The target is a bacterial DUF6974 domain-containing protein: MLINITIQTFISQNELELSVSRWDQVKHEHMPKLHNLGLERYTTSRIWNQKEKHQLAHIFEYKDQNSMEACLPIWGSIEKLWREKITNKTQSFRGVQIDCLDAADTDG

The starting binder is a nanobody (VHH): QVQLQESGGGLVQAGGSLRLSCAASGRGASRYVYGWFRQAPGKEREFVATVSRNGGRTVYADFVKGRFTLSRDNAKNMVYLQMNSLKPEDTAVYYCGAVHSLYDEDDYDLDFYWGQGTQVTVSS

Structure prediction before any mutation:
């Protein structure tokens, strides 16, 4: 499993919330194709502990590197549209999953 | 940092074929992942095809229906879109898009670049 964590920073809270709303409106158009390419899970959270910043965390779980690379042009096109309509800046961190412990596995 | 040059567009009769090329140049061009998009007048730019860097996965938009074939020549930093059985609704400006490779240790954000586009016109 390949993990990508992307931190998205906005100029204002209003622009952050507009981005959340816009993704909610279009996600069904994109997610089936991304899942077919090997995006296993996508989690979005609001970051609350960075003073004076307006940030989202995006966590992407890909089957492997080929799957992530196949998704990149689609994500890139979506991000380009965001930059044309909503000012933001992104930074990405990538790693290979070495362990995953689920609370439901307490008997194992 | 990467520059993209599309070529191979033109005027073609319905049912004909064209081969689009995307030449990538500049610092780190081999590190980028490439895809094809298109935009018809008055419409939003839409996804056409993408391939992973190593060619392990290729995806086409549903409207392609097996008519287009994407390939990549890593030795030349070239990406090709073979377009067969062209229809008038395929008329658009076709763009090569490039995004930074996630595999590298670069500290860049996700960078996405468009080429200038190449016009494809399919007459009935």
């Amino acid at each position: 499993m390949l993990i990508n964590i992307t931190i998205q920073t906005f100029i204002s809270q209003n622009e952050l919330e507009l981005s959340v709303s816009r993704w909610d409106q279009v996600k069904h158009e994109h997610m089936p194709k991304l899942h077919n390419l090997g995006l296993e899970r996508y989690t979005t959270s609001r970051i609350w502990n960075q003073k004076e910043k307006h940030q989202l965390a995006h966590i992407f779980e890909y089957k492997d590197q080929n799957s992530m690379e196949a998704c990149l042009p689609i994500w890139g096109s979506i991000e380009k549209l965001w930059r044309e309509k909503i000012t933001n800046k992104t930074q990405s961190f990538r790693g290979v999953q070495i362990d995953c412990l689920d609370a439901a596995d307490t008997d194992g | 940092q990467v520059q993209l040059q599309e070529s191979g567009g033109g005027l073609v009769q319905a049912g004909g074929s064209l081969r689009l090329s995307c030449a990538a140049s500049g610092r780190g061009a081999s590190r980028y992942v490439y895809g094809w998009f298109r935009q018809a007048p008055g419409k939003e730019r839409e996804f056409v095809a993408t391939v992973s860097r190593n060619g392990g996965r290729t995806v086409y938009a549903d409207f392609v229906k097996g008519r287009f074939t994407l390939s990549r020549d890593n030795a030349k930093n070239m990406v090709y879109l073979q377009m067969n059985s062209l229809k008038p609704e395929d008329t658009a400006v076709y763009y090569c898009g490039a995004v930074h490779s996630l595999y590298d240790e670069d500290d860049y954000d996700l960078d996405f670049y468009w080429g200038q586009g190449t016009q494809v016109t399919v007459s009935s």

Numbering runs sequentially along each chain, not by an antibody scheme. The site is largely helical, centred on target Glu69, Pro73, Ser77 and Lys80, with Arg94 on a nearby strand. All three of the nanobody's CDR loops and part of its framework touch it. Every structure and binding effect here is predicted by computation, not measured.

Round 1 makes D106P and F112I in CDR3. Asp106 has no steady partner, while Phe112 rests on target Pro73, Gly76, Ser77 and Lys80. This variant is predicted to bind better and becomes the running best. Ile112 keeps those partners, Pro106 grazes target Gln91 and Ser92, and the loop gains backbone hydrogen bonds to target Arg94. Proline may stiffen the loop usefully, but either edit could be responsible.

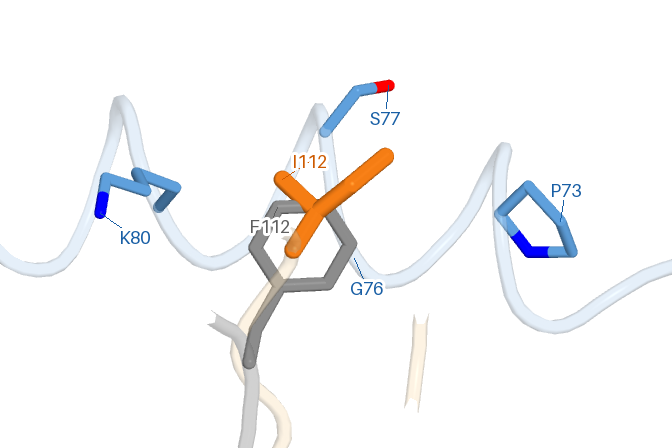
F112I beside target Pro73, Gly76, Ser77 and Lys80, with the old side chain gray, the new one orange and target residues blue. Throughout, dashed lines are the polar contacts of just the one model drawn; the text counts only contacts that most of the models share.

Round 2 tries S101L in CDR3, where serine brushes target Glu69 and Leu72. The prediction is no gain, no loss, so the running best stands. Leucine packs against target Glu69 and Arg94, but the loop's backbone hydrogen bonds to Arg94 disappear, perhaps cancelling the benefit.

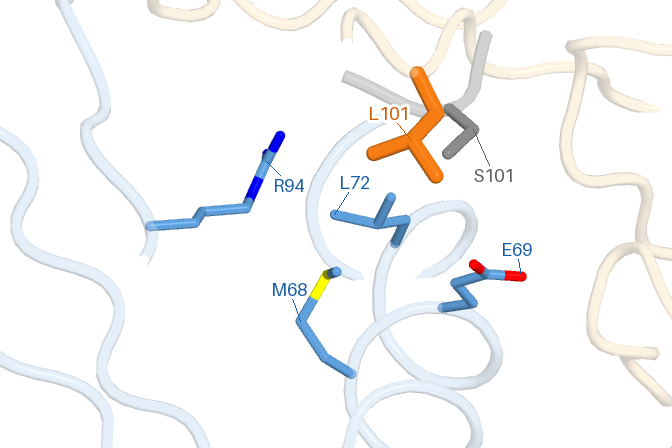
S101L beside target Met68, Glu69, Leu72 and Arg94.

Round 3 makes D107E, lengthening a CDR3 aspartate that hydrogen-bonds to target Gln91. Following the edit, predicted binding is essentially unaltered, and Asp107 stays. Glutamate loses that bond and only skims target Thr90, Ser92 and Arg94, suggesting the bond matters little here.

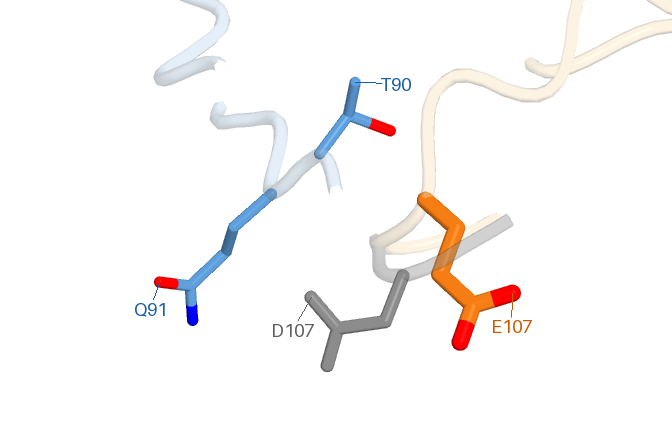
D107E beside target Thr90 and Gln91.

Round 4 combines R53N, R57N and V99W. In CDR2, Arg53 forms a salt bridge with target Glu69, and Arg57 hydrogen-bonds to the target backbone at Asn36 and Leu37. CDR3's Val99 touches target Leu72. Judged against the running best, the set confers greatly diminished predicted binding and is dropped. No reliable pose emerges, so lost charge and tryptophan's bulk are only possible causes.

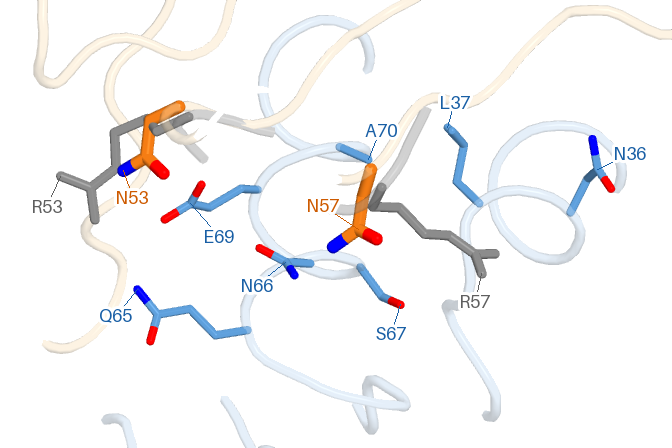
R57N and R53N, laid onto the earlier pose, near target Asn36, Leu37, Asn66 and Glu69.

Round 5 pairs S101L with Y103D. Ser101 lightly touches target Glu69 and Leu72, and its CDR3 neighbour Tyr103 lies against target Leu2 and Gln65. With these edits the modelled interaction is reinforced, and both are kept. Leu101 packs against serine's former neighbours, while Asp103 has no steady contact. Since S101L alone is neutral, Y103D or the pairing appears to matter, though the contacts do not show why.

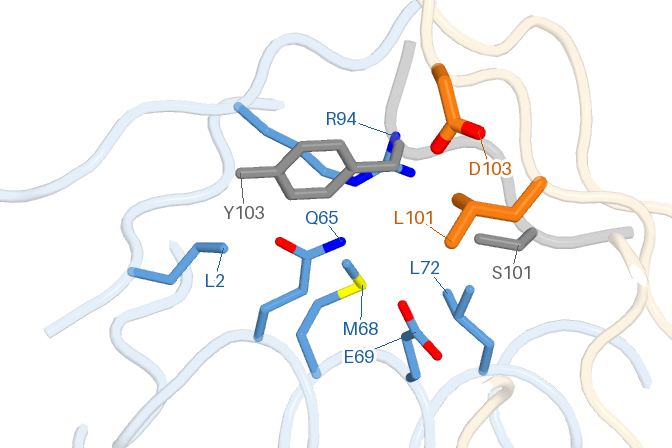
S101L and Y103D near target Leu2, Gln65, Glu69 and Leu72.

Round 6 makes R53H and G56S in CDR2. Arg53 pairs with target Glu69, and Gly56 grazes target Asn66. The variant's predicted affinity decreases, and it is discarded. His53 hydrogen-bonds to Glu69 without a salt bridge, and Ser56 adds no new contact. A mostly neutral histidine probably suits the carboxylate less, although the edits are not separated.

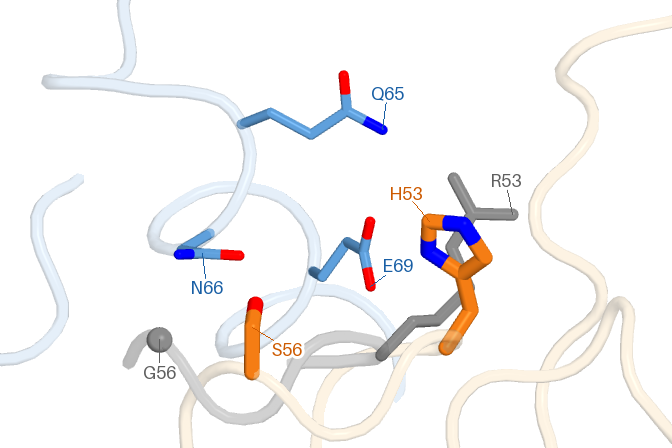
R53H and G56S beside target Gln65, Asn66 and Glu69.

Round 7 brings A29V, R57Y and L102D. CDR1's Ala29 has no steady contact, Arg57 reaches target Asn36, Leu37, Asn66 and Ser67, and CDR3's Leu102 skims target Arg94. The variant is computed to bind better, and all three edits carry forward. Tyr57 lies against target Asn66 and Ala70, and binder Asp62 gains a hydrogen bond to target Asn36. Val29 and Asp102 contact little or nothing, but no single edit can take the credit.

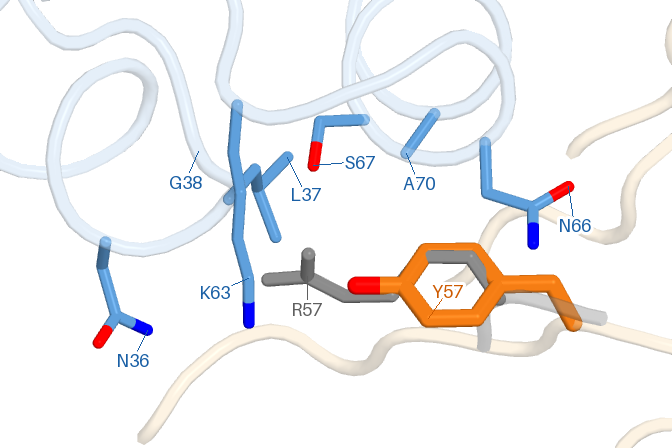
R57Y among target Asn36, Leu37, Asn66, Ser67 and Ala70.

Round 8 tests Y108F in CDR3, where tyrosine both packs against and hydrogen-bonds to target Gln91. This variant is one to drop, with far worse predicted binding. Phe108 sits instead among target Thr6, Gln8, His58, Phe60 and Trp75, and binder Leu110 loses its contact with Trp75. The hydroxyl probably holds the ring, and with it the loop, in place.

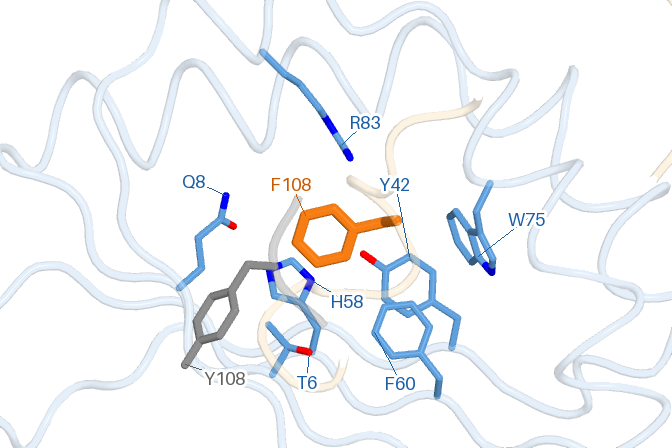
Y108F, with the old binder laid onto the new pose, near target Thr6, Gln8, His58, Phe60 and Trp75.

Round 9 makes S52V in CDR2, where serine only just reaches target Asn66 and Glu69. Following the edit, predicted binding is enhanced, and Val52 joins the running best. Valine packs against Glu69, and its branched hydrocarbon plausibly suits the nonpolar stem of that side chain.

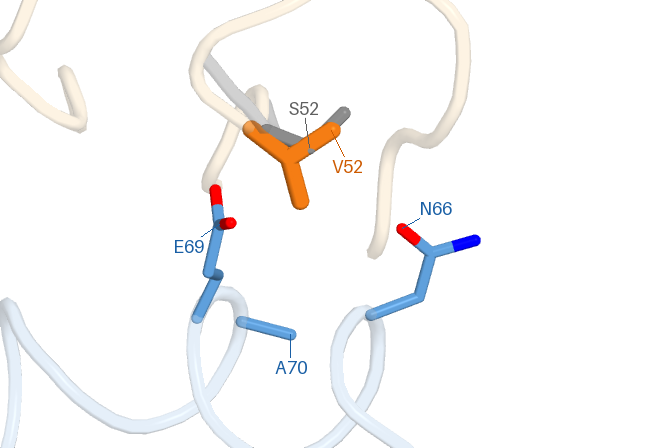
S52V beside target Asn66, Glu69 and Ala70.

Round 10 combines T50V, L101F and L110P. CDR2's Thr50 hydrogen-bonds to the backbone of target Ala70, Leu101 covers target Glu69 and Leu72, and CDR3's Leu110 contacts target Leu72, Trp75, Gly76, Glu79 and Arg83. Against the running best, these edits confer diminished predicted binding and are dropped. Phe101 reaches further, but Val50 loses the hydrogen bond and Pro110 hardly meets the helix. Either loss could outweigh the added packing.

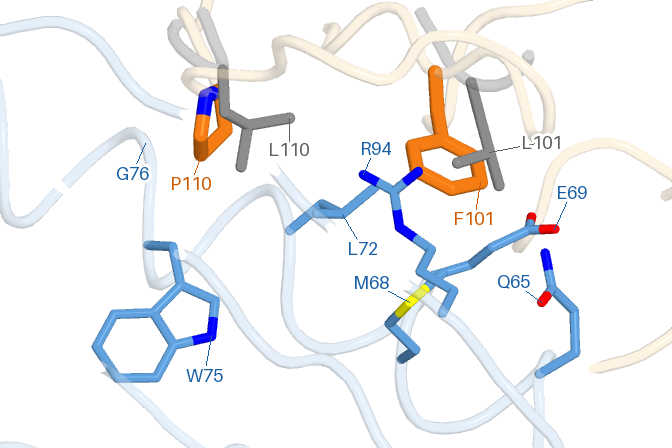
L110P and L101F near target Met68, Glu69, Leu72, Trp75 and Arg94.

Round 11 tries Y57N, replacing a ring that leans on target Asn66. The modelled interaction is undermined, so Tyr57 stays. Asparagine touches the same residue, which leaves the cause unclear, though it may bury less surface.

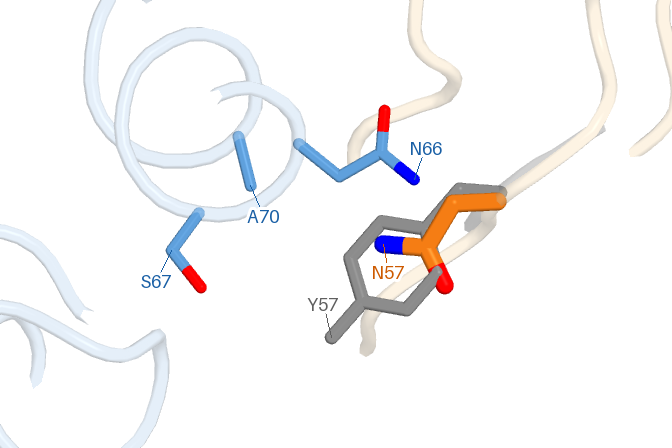
Y57N beside target Asn66, Ser67 and Ala70.

Round 12 makes P106F and D107S. By now Pro106 rests on target Phe93, while Asp107 bonds backbone to backbone with target Ser92 and forms a salt bridge with target Arg94. Predicted affinity decreases, and neither edit is kept. Phe106 takes over the backbone bond, but the salt bridge goes and binder Tyr108 releases target Gln91. The loop seems to slip along the strand.

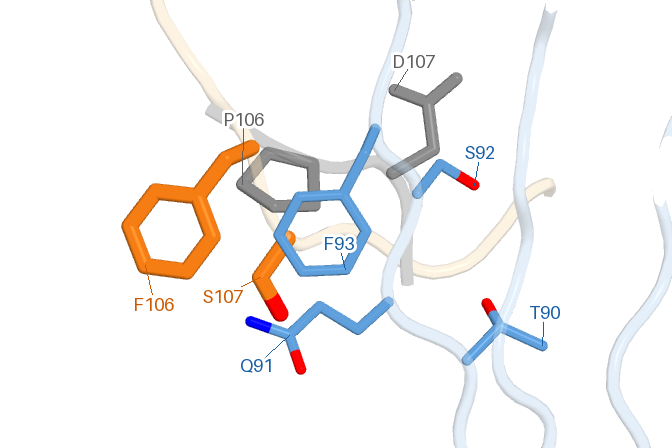
D107S and P106F, with the old binder laid onto the new pose, along target Thr90 to Phe93.

Round 13 pairs P106L with L110Y, changing the proline on target Phe93 and the leucine against the helix around target Trp75. The variant is expected to bind worse and is set aside. Leu106 gains a backbone bond to target Ser92, Tyr110 makes only glancing contacts, and binder Asp107 and Tyr108 lose their polar links to the strand. Either larger side chain might displace the loop.

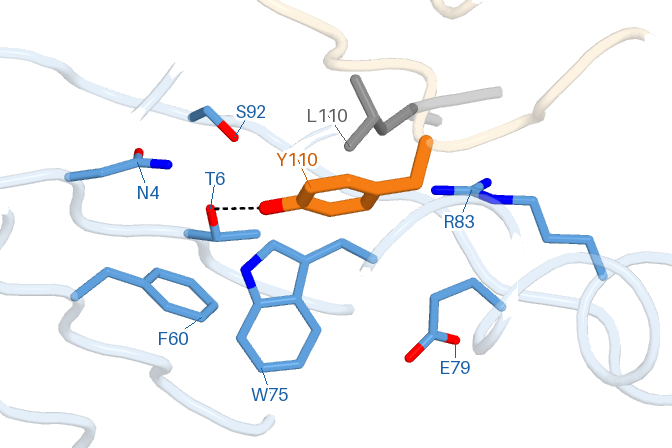
L110Y near target Asn4, Trp75, Glu79, Arg83 and Ser92.

Round 14 makes V52T and D109E. Val52 touches target Glu69, while CDR3's Asp109 meets target Arg83, forms a salt bridge with Lys89 and hydrogen-bonds to Thr90. This one is dropped, as predicted binding is worse. Thr52 retains its partner, but Glu109 loses the salt bridge and part of the bonding to Thr90. Extra length at 109 or added polarity at 52 could be the cause.

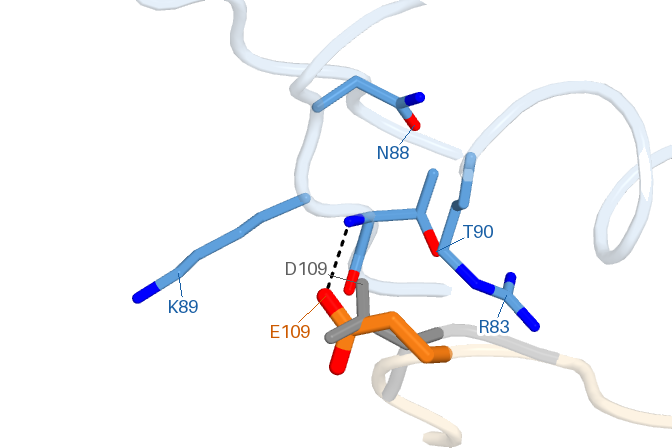
D109E beside target Arg83, Asn88, Lys89 and Thr90.

Round 15 tests I112T, where isoleucine spans target Pro73, Gly76, Ser77 and Lys80. Following the edit, computed binding is reduced, and Ile112 remains. Threonine keeps only Gly76 and loses the backbone hydrogen bond to Lys80. It is probably too small and polar to cover this helix face.

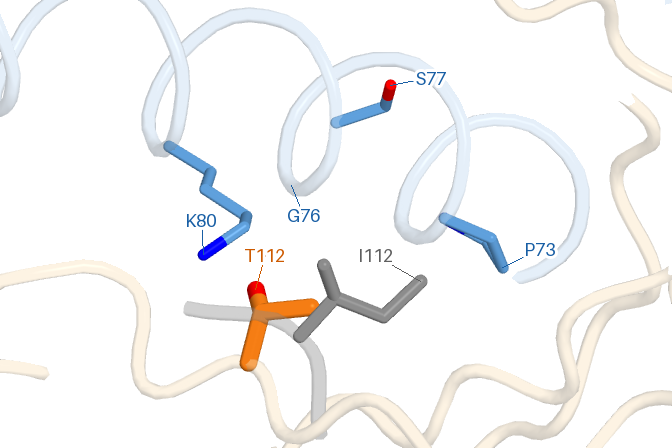
I112T beside target Pro73, Gly76, Ser77 and Lys80.

Round 16 combines R53L and L101I. Both old residues contact target Glu69, and Leu101 also meets target Leu72. Judged against the running best, the pair confers greatly diminished predicted binding and is rejected. Leu53 keeps only a backbone hydrogen bond to Glu69. Ile101 preserves its packing, yet binder Asp107 and Tyr108 lose their polar links to the strand. Lost charge and a disturbed CDR3 may both contribute.

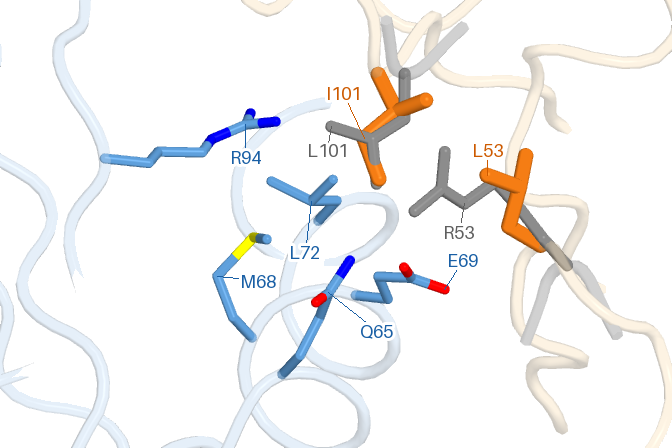
L101I and R53L near target Glu69, Leu72 and Arg94.

Round 17 makes V33D, G35N and L101Y. In CDR1, Val33 lies on target Glu69 and Pro73, and Gly35 grazes Pro73. Leu101 sits against target Glu69 and Leu72. With these edits the modelled interaction is severely undermined, and none is kept. The nanobody adopts another pose, with Asp33 at target Thr87, Asn35 at target Ile11 and Tyr101 around target Asn88. Repulsion from Glu69 or crowding at Pro73 could explain the move.

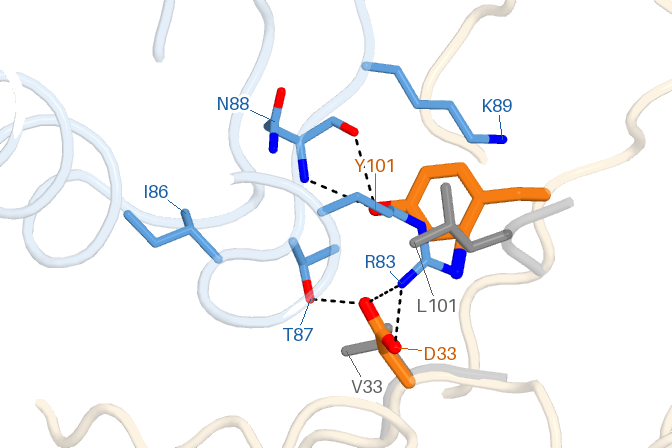
L101Y and V33D, with the old binder laid onto the new pose, near target Arg83, Thr87, Asn88 and Lys89.

The overall best is the design from round 9, predicted to bind far better than the start, with a confidently modelled interface. It carries A29V, S52V, R57Y, S101L, L102D, Y103D, D106P and F112I.

Its sequence is: QVQLQESGGGLVQAGGSLRLSCAASGRGVSRYVYGWFRQAPGKEREFVATVVRNGGYTVYADFVKGRFTLSRDNAKNMVYLQMNSLKPEDTAVYYCGAVHLDDDEPDYDLDIYWGQGTQVTVSS

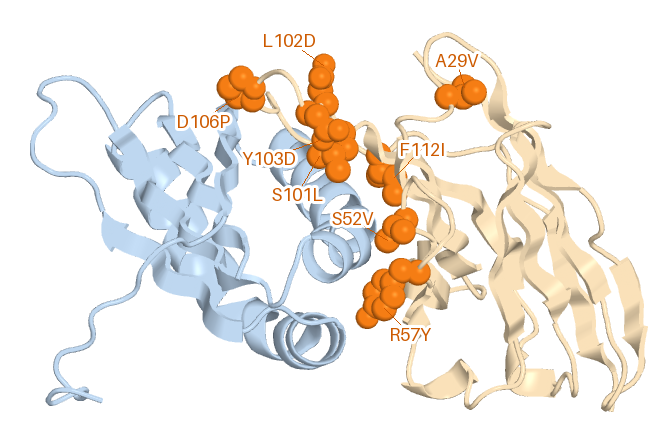
The whole final complex, with the target pale blue, the binder pale orange and side chains that differ from the start as orange spheres.

Against this target, the predictions favor nonpolar cover on the helical surface and closely fitted polar contacts along the strand. On the helical side, binder Val33, Val52, Leu101, Leu110 and Ile112 supply aliphatic packing from target Glu69 to Lys80, supported by framework Phe37, Phe47 and Trp114. Single edits favor valine over serine at binder position 52, tyrosine over asparagine at 57, and isoleucine over threonine at 112. Target Glu69 appears to want the positive charge of binder Arg53, although its replacements all come with other edits.

Along the strand, the predictions strongly favor keeping the hydroxyl of binder Tyr108 for target Gln91. Around it, binder Pro106 meets target Phe93, and aspartates at 107, 109 and 111 pair with the target's arginines and lysines. Combined edits suggest, less certainly, avoiding bulk at binder position 106, proline or tyrosine at 110, a longer acid at 109, loss of the Thr50 hydroxyl, and polar replacements in CDR1 facing target Pro73. New packing tends not to improve predicted binding when it costs CDR3 its hold on the strand.